# Interface substitutions in an antibody Fv designed against a RelE/ParE family toxin

The target was a type II toxin-antitoxin system RelE/ParE family toxin from Actinomycetes.

Target sequence: MVWKIEYSPRVVKAFKKDLDHEIVRRMVAKLEEAAALDDPTEMAKPMQGGLKGLWSYRIAGGYRVIADVQPDRLVILAVDAGPRRSVYER

Starting Fv, numbered sequentially along each chain: VH: QVQLQESGAGLVKPSETLSLTCGVAGGSISSYYWSWIRQPPGKGLEWIGEIDYDGFTNYNPSLKSRVTISVDTSKSQFSLKLSSVTAADTAVYYCARILEGKRGIILFDYWGQGTLVTVSS VL: DIQMTQSPSILSASVGDRVTITCRASQSVNGEVAWYQQKPGKAPTLVIYDYKNLHSGVPSRFSGTESGTEFTLTISSLQPDDFATYYCQQTDQYPFTFGQGTKLEIK

Modelled complex:
């Protein structure tokens, strides 16, 4: 399978303005590693409550990337990224 | 199969720097995080920090101003330096491997045997 | 920092007893709690990770549960090897923090 990674405007803004470049590099690398799997969610935890259906990827330093993993399109859509507290409060 | 061993001076004078090395045998140092944890005699455990093989570190904020963790992949070793020590830094120091498993779950799956460091005049 | 509060601090029990040790997180840790066993003079050894999963080689008499921010370690029938100090740890957020410990003693 060939998974593609897409980044929402919210995540693109966070990458450019809010997050240290080393953290962004690790976020991108994590998603690329996930995209190389037949099932990208093997590397993530399912979200609960109002974020049910989304997936959380752990990034060193206390950060998370939240993704909408779409098997019908073979797309991993990063919908949020930041410190754990900020992404889980939404 | 993976074995961790702490080494370094067991006695350190106040205001000096505590320095320990952890040797890693029976496995690759790459693809893991490496951590230091300490335990004052008769007390509980405190996470000091971690490093990966690229040198990216995360430190306990309570110690961040005094702690440096480093890695030498060519020697399969990582180290701890804790500066300006006092009697409160007397503890057994453990090194440990951190594995990020499926679903991003964190495991401290291998620990060294620990080494006592006493801070005394 | 997330505080992990264990109870009781000391638990006296006999071989064959069922015991439960509790650990409460000061905020949500998304089930990312590990339990360790430590015997005198030895390093901690992992018993349970991600609140419910037994580490390799751990006997099935050990189990873990979650209810909100409250986590339990249960030993269904104590064996002599089980008398030790037990620590919980959260691994959801830095700094990774441990409970203060529960010493499980022979009655």
């Amino acid at each position: 399978m060939v998974w593609k990674i897409e980044y929402s405007p919210r995540v693109v803004k966070a990458f450019k303005k809010d997050l240290d470049h080393e953290i962004v590099r690790r976020m991108v690398a994590k998603l690329e590693e996930a995209a190389a799997l037949d099932d990208p969610t093997e590397m993530a935890k399912p979200m609960q409550g109002g974020l049910k259906g989304l997936w959380s990827y752990r990034i060193a330093g206390g950060y998370r990337v939240i993704a909408d993993v779409q098997p019908d399109r073979l797309v991993i859509l990063a919908v949020d990224a930041g410190p754990r507290r900020s992404v889980y409060e939404r | 199969q993976v074995q961790l061993q702490e080494s370094g001076a067991g006695l350190v004078k106040p205001s000096e720097t505590l320095s320990l090395t952890c040797g890693v045998a029976g496995g690759s140092i790459s693809s893991y995080y490496w951590s230091w944890i300490r335990q004052p005699p008769g007390k509980g455990l405190e996470w000091i920090g971690e490093i990966d093989y690229d040198g990216f570190t995360n430190y306990n904020p309570s110690l961040k101003s005094r702690v440096t963790i480093s890695v030498d992949t060519s020697k399969s070793q990582f180290s701890l330096k804790l500066s300006s020590v006092t009697a409160a830094d007397t503890a057994v120091y453990y090194c440990a491997r951190i594995l990020e498993g499926k679903r991003g779950i964190i495991l401290f799956d291998y620990w060294g045997q620990g080494t006592l460091v006493t801070v005394s005049s | 920092d997330i505080q992990m509060t264990q109870s009781p601090s000391i638990l006296s029990a006999s071989v064959g007893d069922r015991v439960t040790i509790t650990c409460r997180a000061s905020q949500s840790v998304n089930g990312e709690v590990a339990w360790y066993q430590q015997k005198p003079g030895k390093a901690p050894t992992l018993v349970i990770y991600d609140y419910k999963n037994l580490h390799s080689g751990v006997p099935s008499r050990f189990s873990g549960t979650e209810s909100g921010t409250e986590f339990t370690l249960t030993i269904s029938s104590l064996q002599p090897d089980d008398f030790a100090t037990y620590y919980c740890q959260q691994t959801d957020q830095y700094p990774f923090t441990f409970g203060q410990g529960t010493k499980l003693e022979i009655k």

All structures and binding effects were computed predictions, not measurements.

## Heavy-chain CDR-H3

Heavy-chain G to K at position 104 replaced a glycine whose backbone hydrogen-bonded to target R58. The change was predicted to hurt binding severely. No reliable pose emerged, but a long, positive side chain may have fitted poorly so close to an arginine.

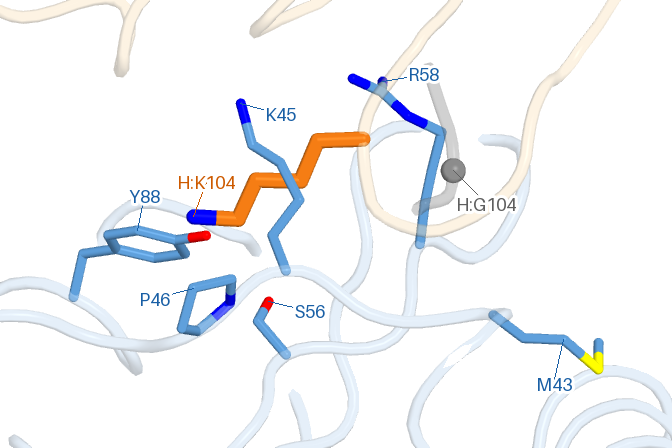
Heavy-chain G to K at position 104, overlaid on the incumbent's pose near target K45 and R58, with the old residue gray, the new one orange and target residues blue. In every panel, a dashed line is a polar contact in that particular model; the text follows the consensus of the predictions, so the two can differ.

Heavy-chain R to Y at position 103 altered a residue that lay against target A44 and shared a backbone-to-backbone hydrogen bond with target E42. Per the model, binding moved sharply downward from the incumbent, the best design so far. The complex could not be placed with confidence; possibly the bulky ring disturbed the backbone pairing.

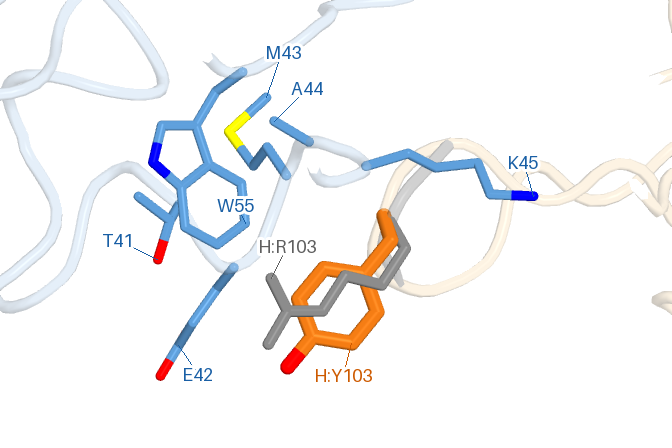
Heavy-chain R to Y at position 103, overlaid on the incumbent's pose near target E42, A44 and W55.

## CDR-H2, CDR-L3 and CDR-H3

One variant combined heavy-chain F to Q at position 56 with light-chain Y to N at position 94. The phenylalanine had rested on target E22, I23, R26 and A60, and the tyrosine on target G61 and G62. Predicted binding went down steeply. There was no dependable pose, and although lost aromatic packing was a plausible cause, the two effects could not be separated.

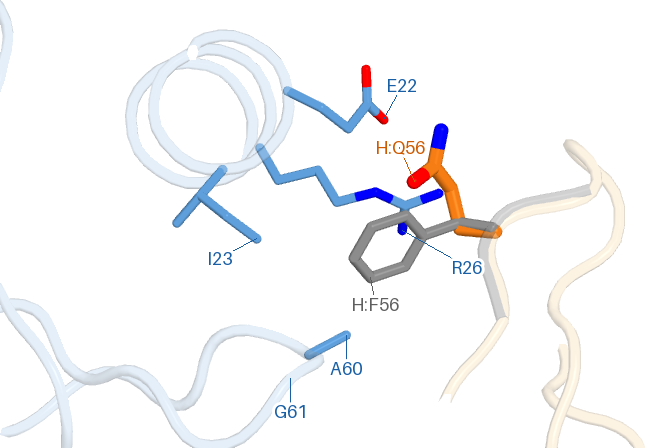
Heavy-chain F to Q at position 56, overlaid on the incumbent's pose near target E22, I23, R26 and A60.

Light-chain D to Y at position 92 replaced an aspartate that formed salt bridges with target R64 and R84, a backbone hydrogen bond to R64 and a packing contact with R84. The modelled hold on the target loosened greatly. The new geometry was uncertain, but a neutral ring presumably could not replace an acid paired with two arginines.

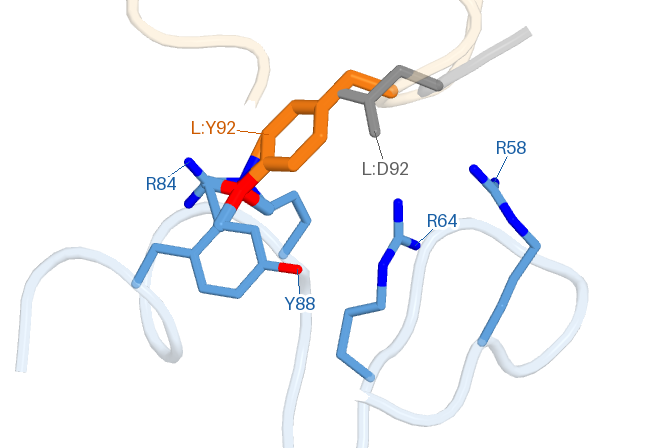
Light-chain D to Y at position 92, with target R58, R64, R84 and Y88.

Heavy-chain G to Y at position 104 put an aromatic residue where the glycine backbone bonded to target R58. This Fv was predicted to bind far worse. Like lysine, tyrosine gave no trustworthy pose, suggesting that the site had little room regardless of charge.

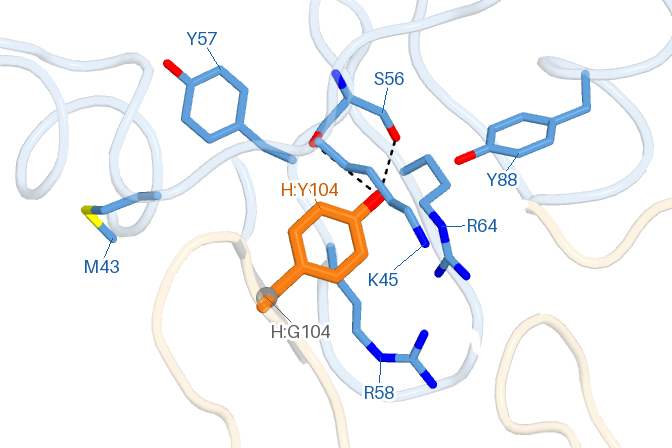
Heavy-chain G to Y at position 104, with target M43, K45, S56 and R58.

Heavy-chain F to T at position 56 exchanged only the ring that covered target E22, I23, R26 and A60. With threonine there, expected affinity fell steeply. The contacts were unresolved, but a short, polar side chain probably could not span the surface from the target helix to A60.

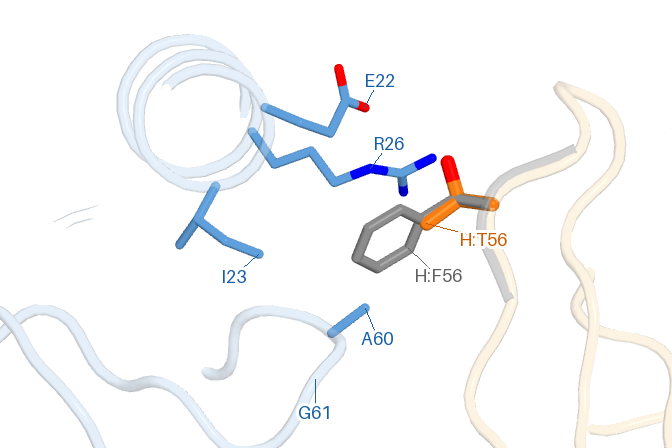
Heavy-chain F to T at position 56, overlaid on the incumbent's pose near target E22, I23, R26 and A60.

Heavy-chain N to S at position 58 shortened a residue that only grazed target A60 and G61. The change was predicted to help binding, and the variant became the incumbent. The serine just brushed target G61, while heavy-chain Y33 lost its packing against target A60. These contacts did not explain the gain.

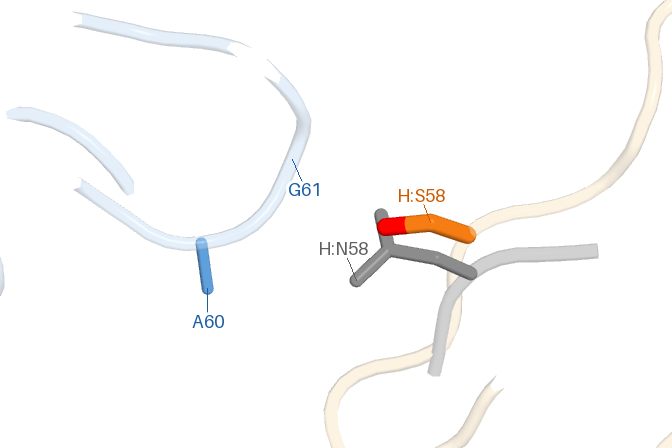
Heavy-chain N to S at position 58, with target A60 and G61.

## The loops around target K45 and R58

Heavy-chain F to V at position 56 was paired with heavy-chain G to D at position 104. The phenylalanine had contacted target E22, I23, R26, A60 and G61, and the glycine backbone had bonded to target R58. Computed binding moved far below that of the incumbent. No credible pose was obtained. Lost ring packing or crowding at heavy-chain position 104 could each have outweighed any attraction between the new acid and target R58.

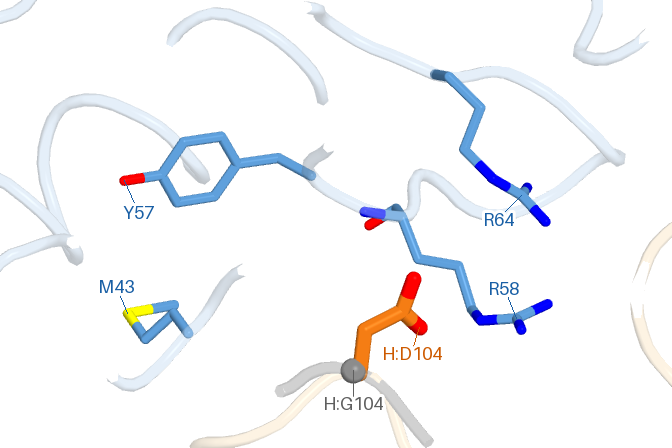
Heavy-chain G to D at position 104, overlaid on the incumbent's pose near target M43, Y57, R58 and R64.

Heavy-chain S to D at position 58 came with light-chain E to L at position 32. The serine had skimmed target G61, whereas the glutamate formed salt bridges with target K45 and R58. Predicted binding dropped sharply. The pose was unreliable; removing an acid from between two basic residues was a likely cost, though neither substitution was tested alone.

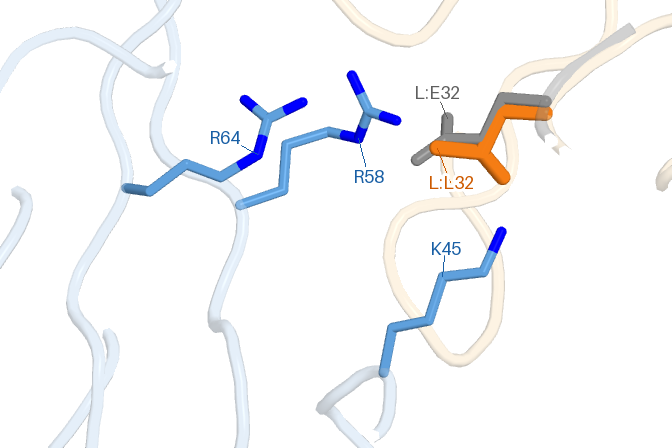
Light-chain E to L at position 32, overlaid on the incumbent's pose near target K45, R58 and R64.

Heavy-chain G to A at position 104 and light-chain T to L at position 91 changed two residues whose backbones hydrogen-bonded to target R58. The modelled hold tightened, and both substitutions were carried forward. Both bonds persisted, and the alanine now packed against target A44. Elsewhere, heavy-chain Y33, E100 and R103 gained packing against target A60, R58 and W55, respectively. A methyl group may have filled a space too small for lysine or tyrosine, but the leucine could also have contributed.

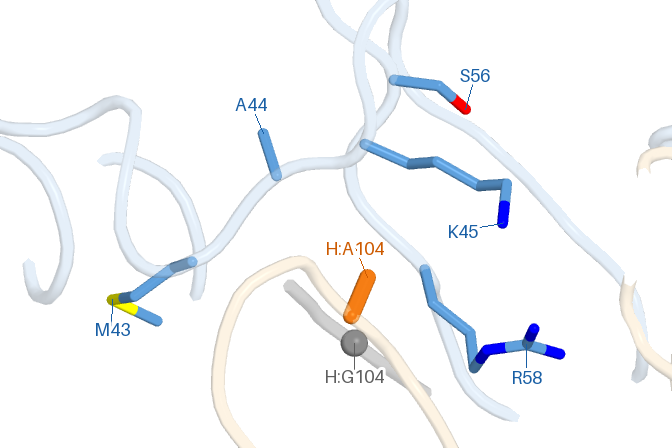
Heavy-chain G to A at position 104, with target A44, K45 and R58.

## The basic surface and its neighboring contacts

Light-chain N to D at position 30 accompanied light-chain Q to D at position 93. The asparagine had packed against target K45 and made a backbone hydrogen bond to it; the glutamine had lain against target R84 and hydrogen-bonded to R85. The variant was predicted to bind about as well as the incumbent and was not retained. Light-chain D30 kept only the backbone bond, and D93 only the packing. Neither acid formed a salt bridge, which may explain why the extra charge brought no benefit.

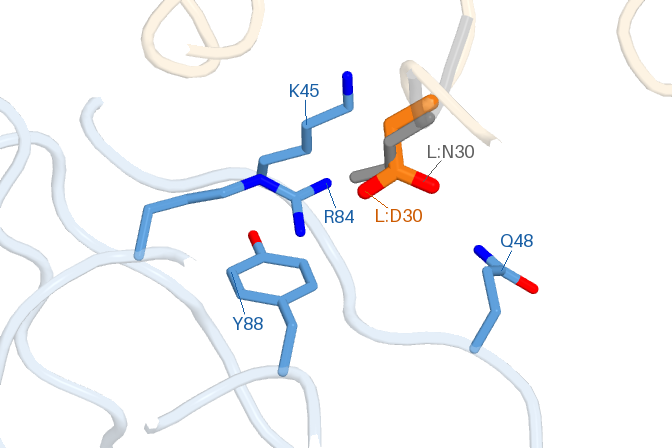
Light-chain N to D at position 30, with target K45, Q48, R84 and Y88.

Heavy-chain E to R at position 100 was combined with light-chain S to G at position 28. The glutamate had formed a salt bridge with target K30 and leaned on R58, while the serine scarcely reached target R84. In an Fv carrying both, expected affinity fell greatly. The arginine put positive charge beside target R58, the glycine remained marginal, and light-chain Q93 lost its hydrogen bond to target R85. Trading a salt bridge for repulsion seemed the likelier cause, although it was not isolated.

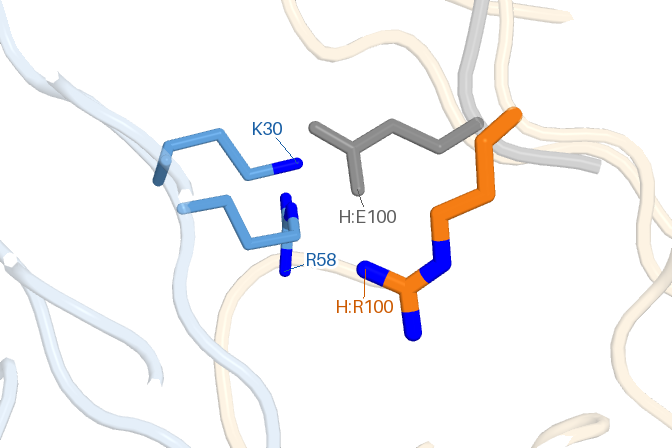
Heavy-chain E to R at position 100, with target K30 and R58.

Heavy-chain R to H at position 103 replaced an arginine that paired backbones with target E42 and rested on W55. The change was predicted to be roughly neutral, and the incumbent stood. Histidine kept the backbone bond and packed against target E42 instead, while light-chain Q93 lost its bond to target R85. Arginine itself thus appeared dispensable, with the smaller histidine ring perhaps fitting where tyrosine had not.

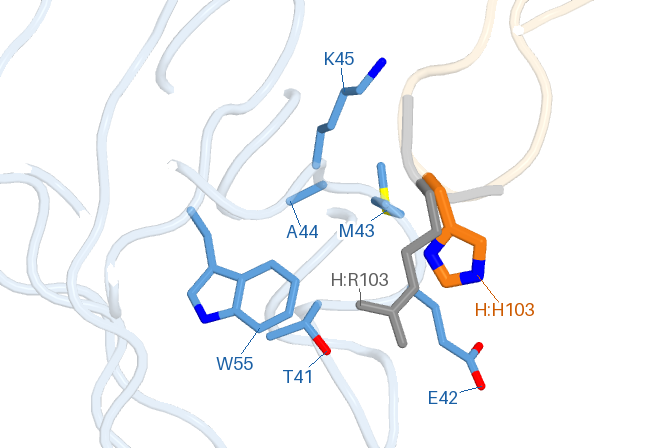
Heavy-chain R to H at position 103, with target E42, A44 and W55.

Heavy-chain D to R at position 52 and light-chain E to W at position 32 replaced acids that formed salt bridges with target R26 and R58, respectively. Per the model, binding moved steeply downward. The arginine sat near the like charge of target R26, and the tryptophan lay against target K45, R58 and R64. Light-chain S28 gained a backbone hydrogen bond to target R84, and light-chain N30 met target Y88, but heavy-chain F56 and E100 lost packing against target E22 and R58, respectively. The added contacts apparently could not offset the disrupted charge pairing.

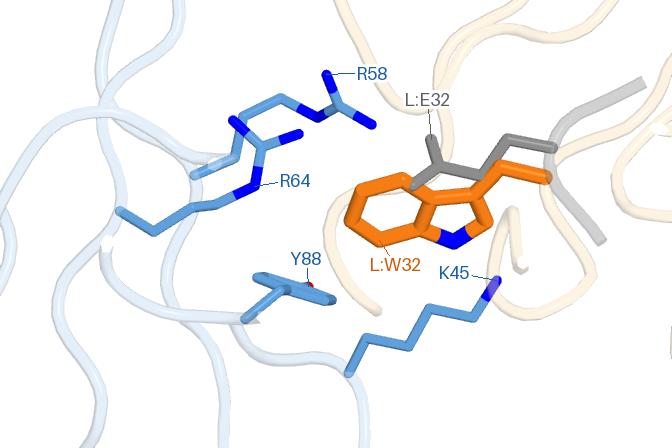
Light-chain E to W at position 32, with target K45, R58, R64 and Y88.

## CDR-H3 and CDR-L3

Heavy-chain I to L at position 106 reshaped a side chain that rested against target R58. Predicted binding stayed about level, and isoleucine was kept. Leucine made the same contact, suggesting that either branching pattern suited the site.

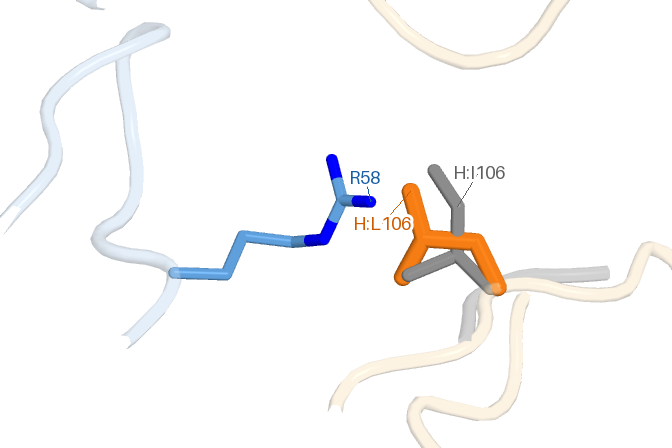
Heavy-chain I to L at position 106, with target R58.

Heavy-chain A to S at position 104 was paired with light-chain D to Y at position 92. The alanine had touched target A44 and bonded through its backbone to R58; the aspartate had bridged target R64 and R84. The computed hold loosened greatly. Serine preserved the alanine's contacts and added a hydrogen bond to target R58. Tyrosine packed against target R84 and Y88 and made a backbone bond to R84, but the salt bridges and the bond to R64 were gone. Light-chain N30 gained contacts with target P46 and Q48, and light-chain E32 with target K45, while light-chain Q93 lost its bond to target R85. Because the same tyrosine had been very unfavorable alone, it probably drove the decline.

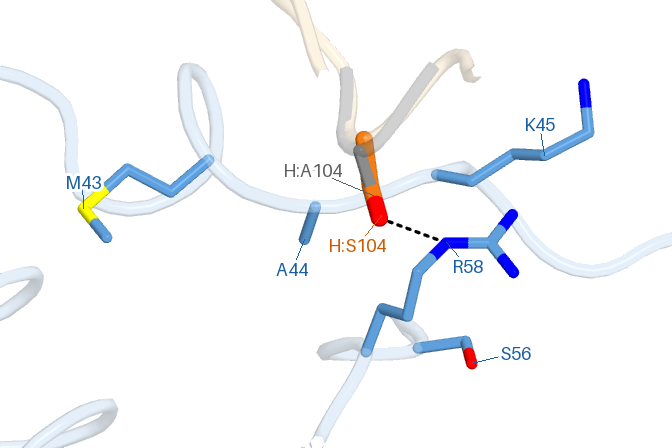
Heavy-chain A to S at position 104, with target A44, S56 and R58.

Light-chain Q to D at position 93 came with light-chain Y to Q at position 94. The original glutamine had contacted target R84 and hydrogen-bonded to R85, and the tyrosine had covered target G61 and G62. The pair was predicted to make the Fv bind better, and both were retained. Light-chain D93 stayed against target R84 and formed a salt bridge with R85, while light-chain Q94 packed only against target G61. The bridge plausibly helped, but the same aspartate had not formed it alongside light-chain D30, so the gain could not be assigned to either substitution alone.

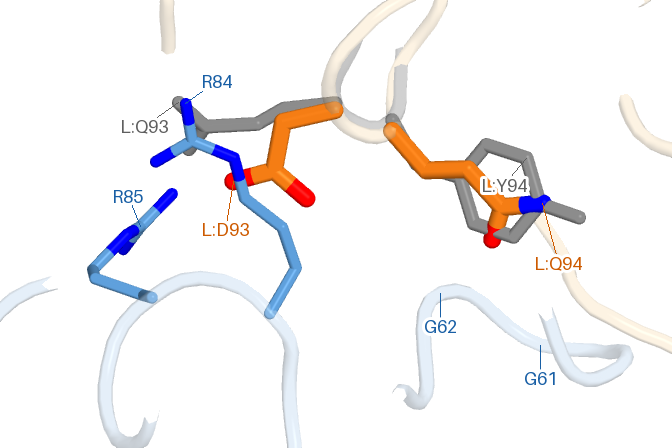
Light-chain Q to D at position 93 and Y to Q at position 94, with target G61, G62, R84 and R85.

## The whole interface

Best design overall: VH: QVQLQESGAGLVKPSETLSLTCGVAGGSISSYYWSWIRQPPGKGLEWIGEIDYDGFTSYNPSLKSRVTISVDTSKSQFSLKLSSVTAADTAVYYCARILEGKRAIILFDYWGQGTLVTVSS VL: DIQMTQSPSILSASVGDRVTITCRASQSVNGEVAWYQQKPGKAPTLVIYDYKNLHSGVPSRFSGTESGTEFTLTISSLQPDDFATYYCQQLDDQPFTFGQGTKLEIK

This Fv carried heavy-chain N to S at position 58 and G to A at position 104, with light-chain T to L at position 91, Q to D at position 93 and Y to Q at position 94. It was predicted to bind far better than the starting design, and its interface was modelled with confidence.

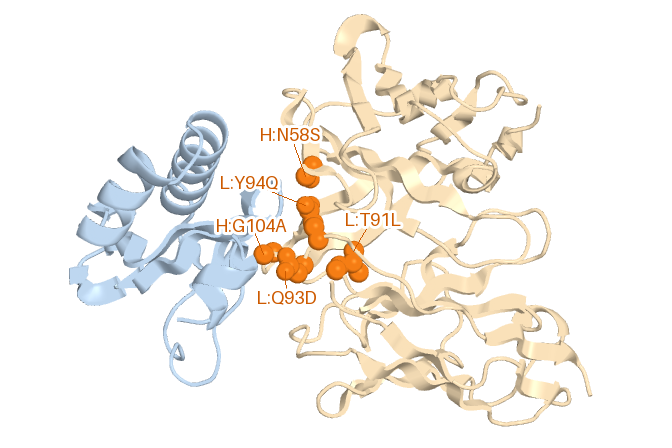
The final complex, with the target pale blue, the Fv pale orange and side chains that differ from the start shown as orange spheres.

The predictions favored acids placed directly against the target's basic residues. In the heavy chain, D52 paired with target R26, the untested D54 with target R25 and R26, and E100 with target K30. In the light chain, E32 paired with target K45 and R58, the untested D50 with target K45, D92 with target R64 and R84, and D93 with target R85. Evidence was most direct for light-chain D92, the only one of these substituted alone.

They also favored an aromatic ring at heavy-chain position 56 and a small residue at heavy-chain position 104, whose backbone joined that of light-chain L91 in holding target R58. Serine was preferred to asparagine at heavy-chain position 58. Heavy-chain position 103 accepted arginine or histidine, heavy-chain position 106 accepted isoleucine or leucine, and light-chain position 94 did not need a ring when next to D93. The predictions argued against bulk at heavy-chain position 104, tyrosine at heavy-chain position 103, smaller nonaromatic residues at heavy-chain position 56, and neutral or positive replacements for the salt-bridging acids.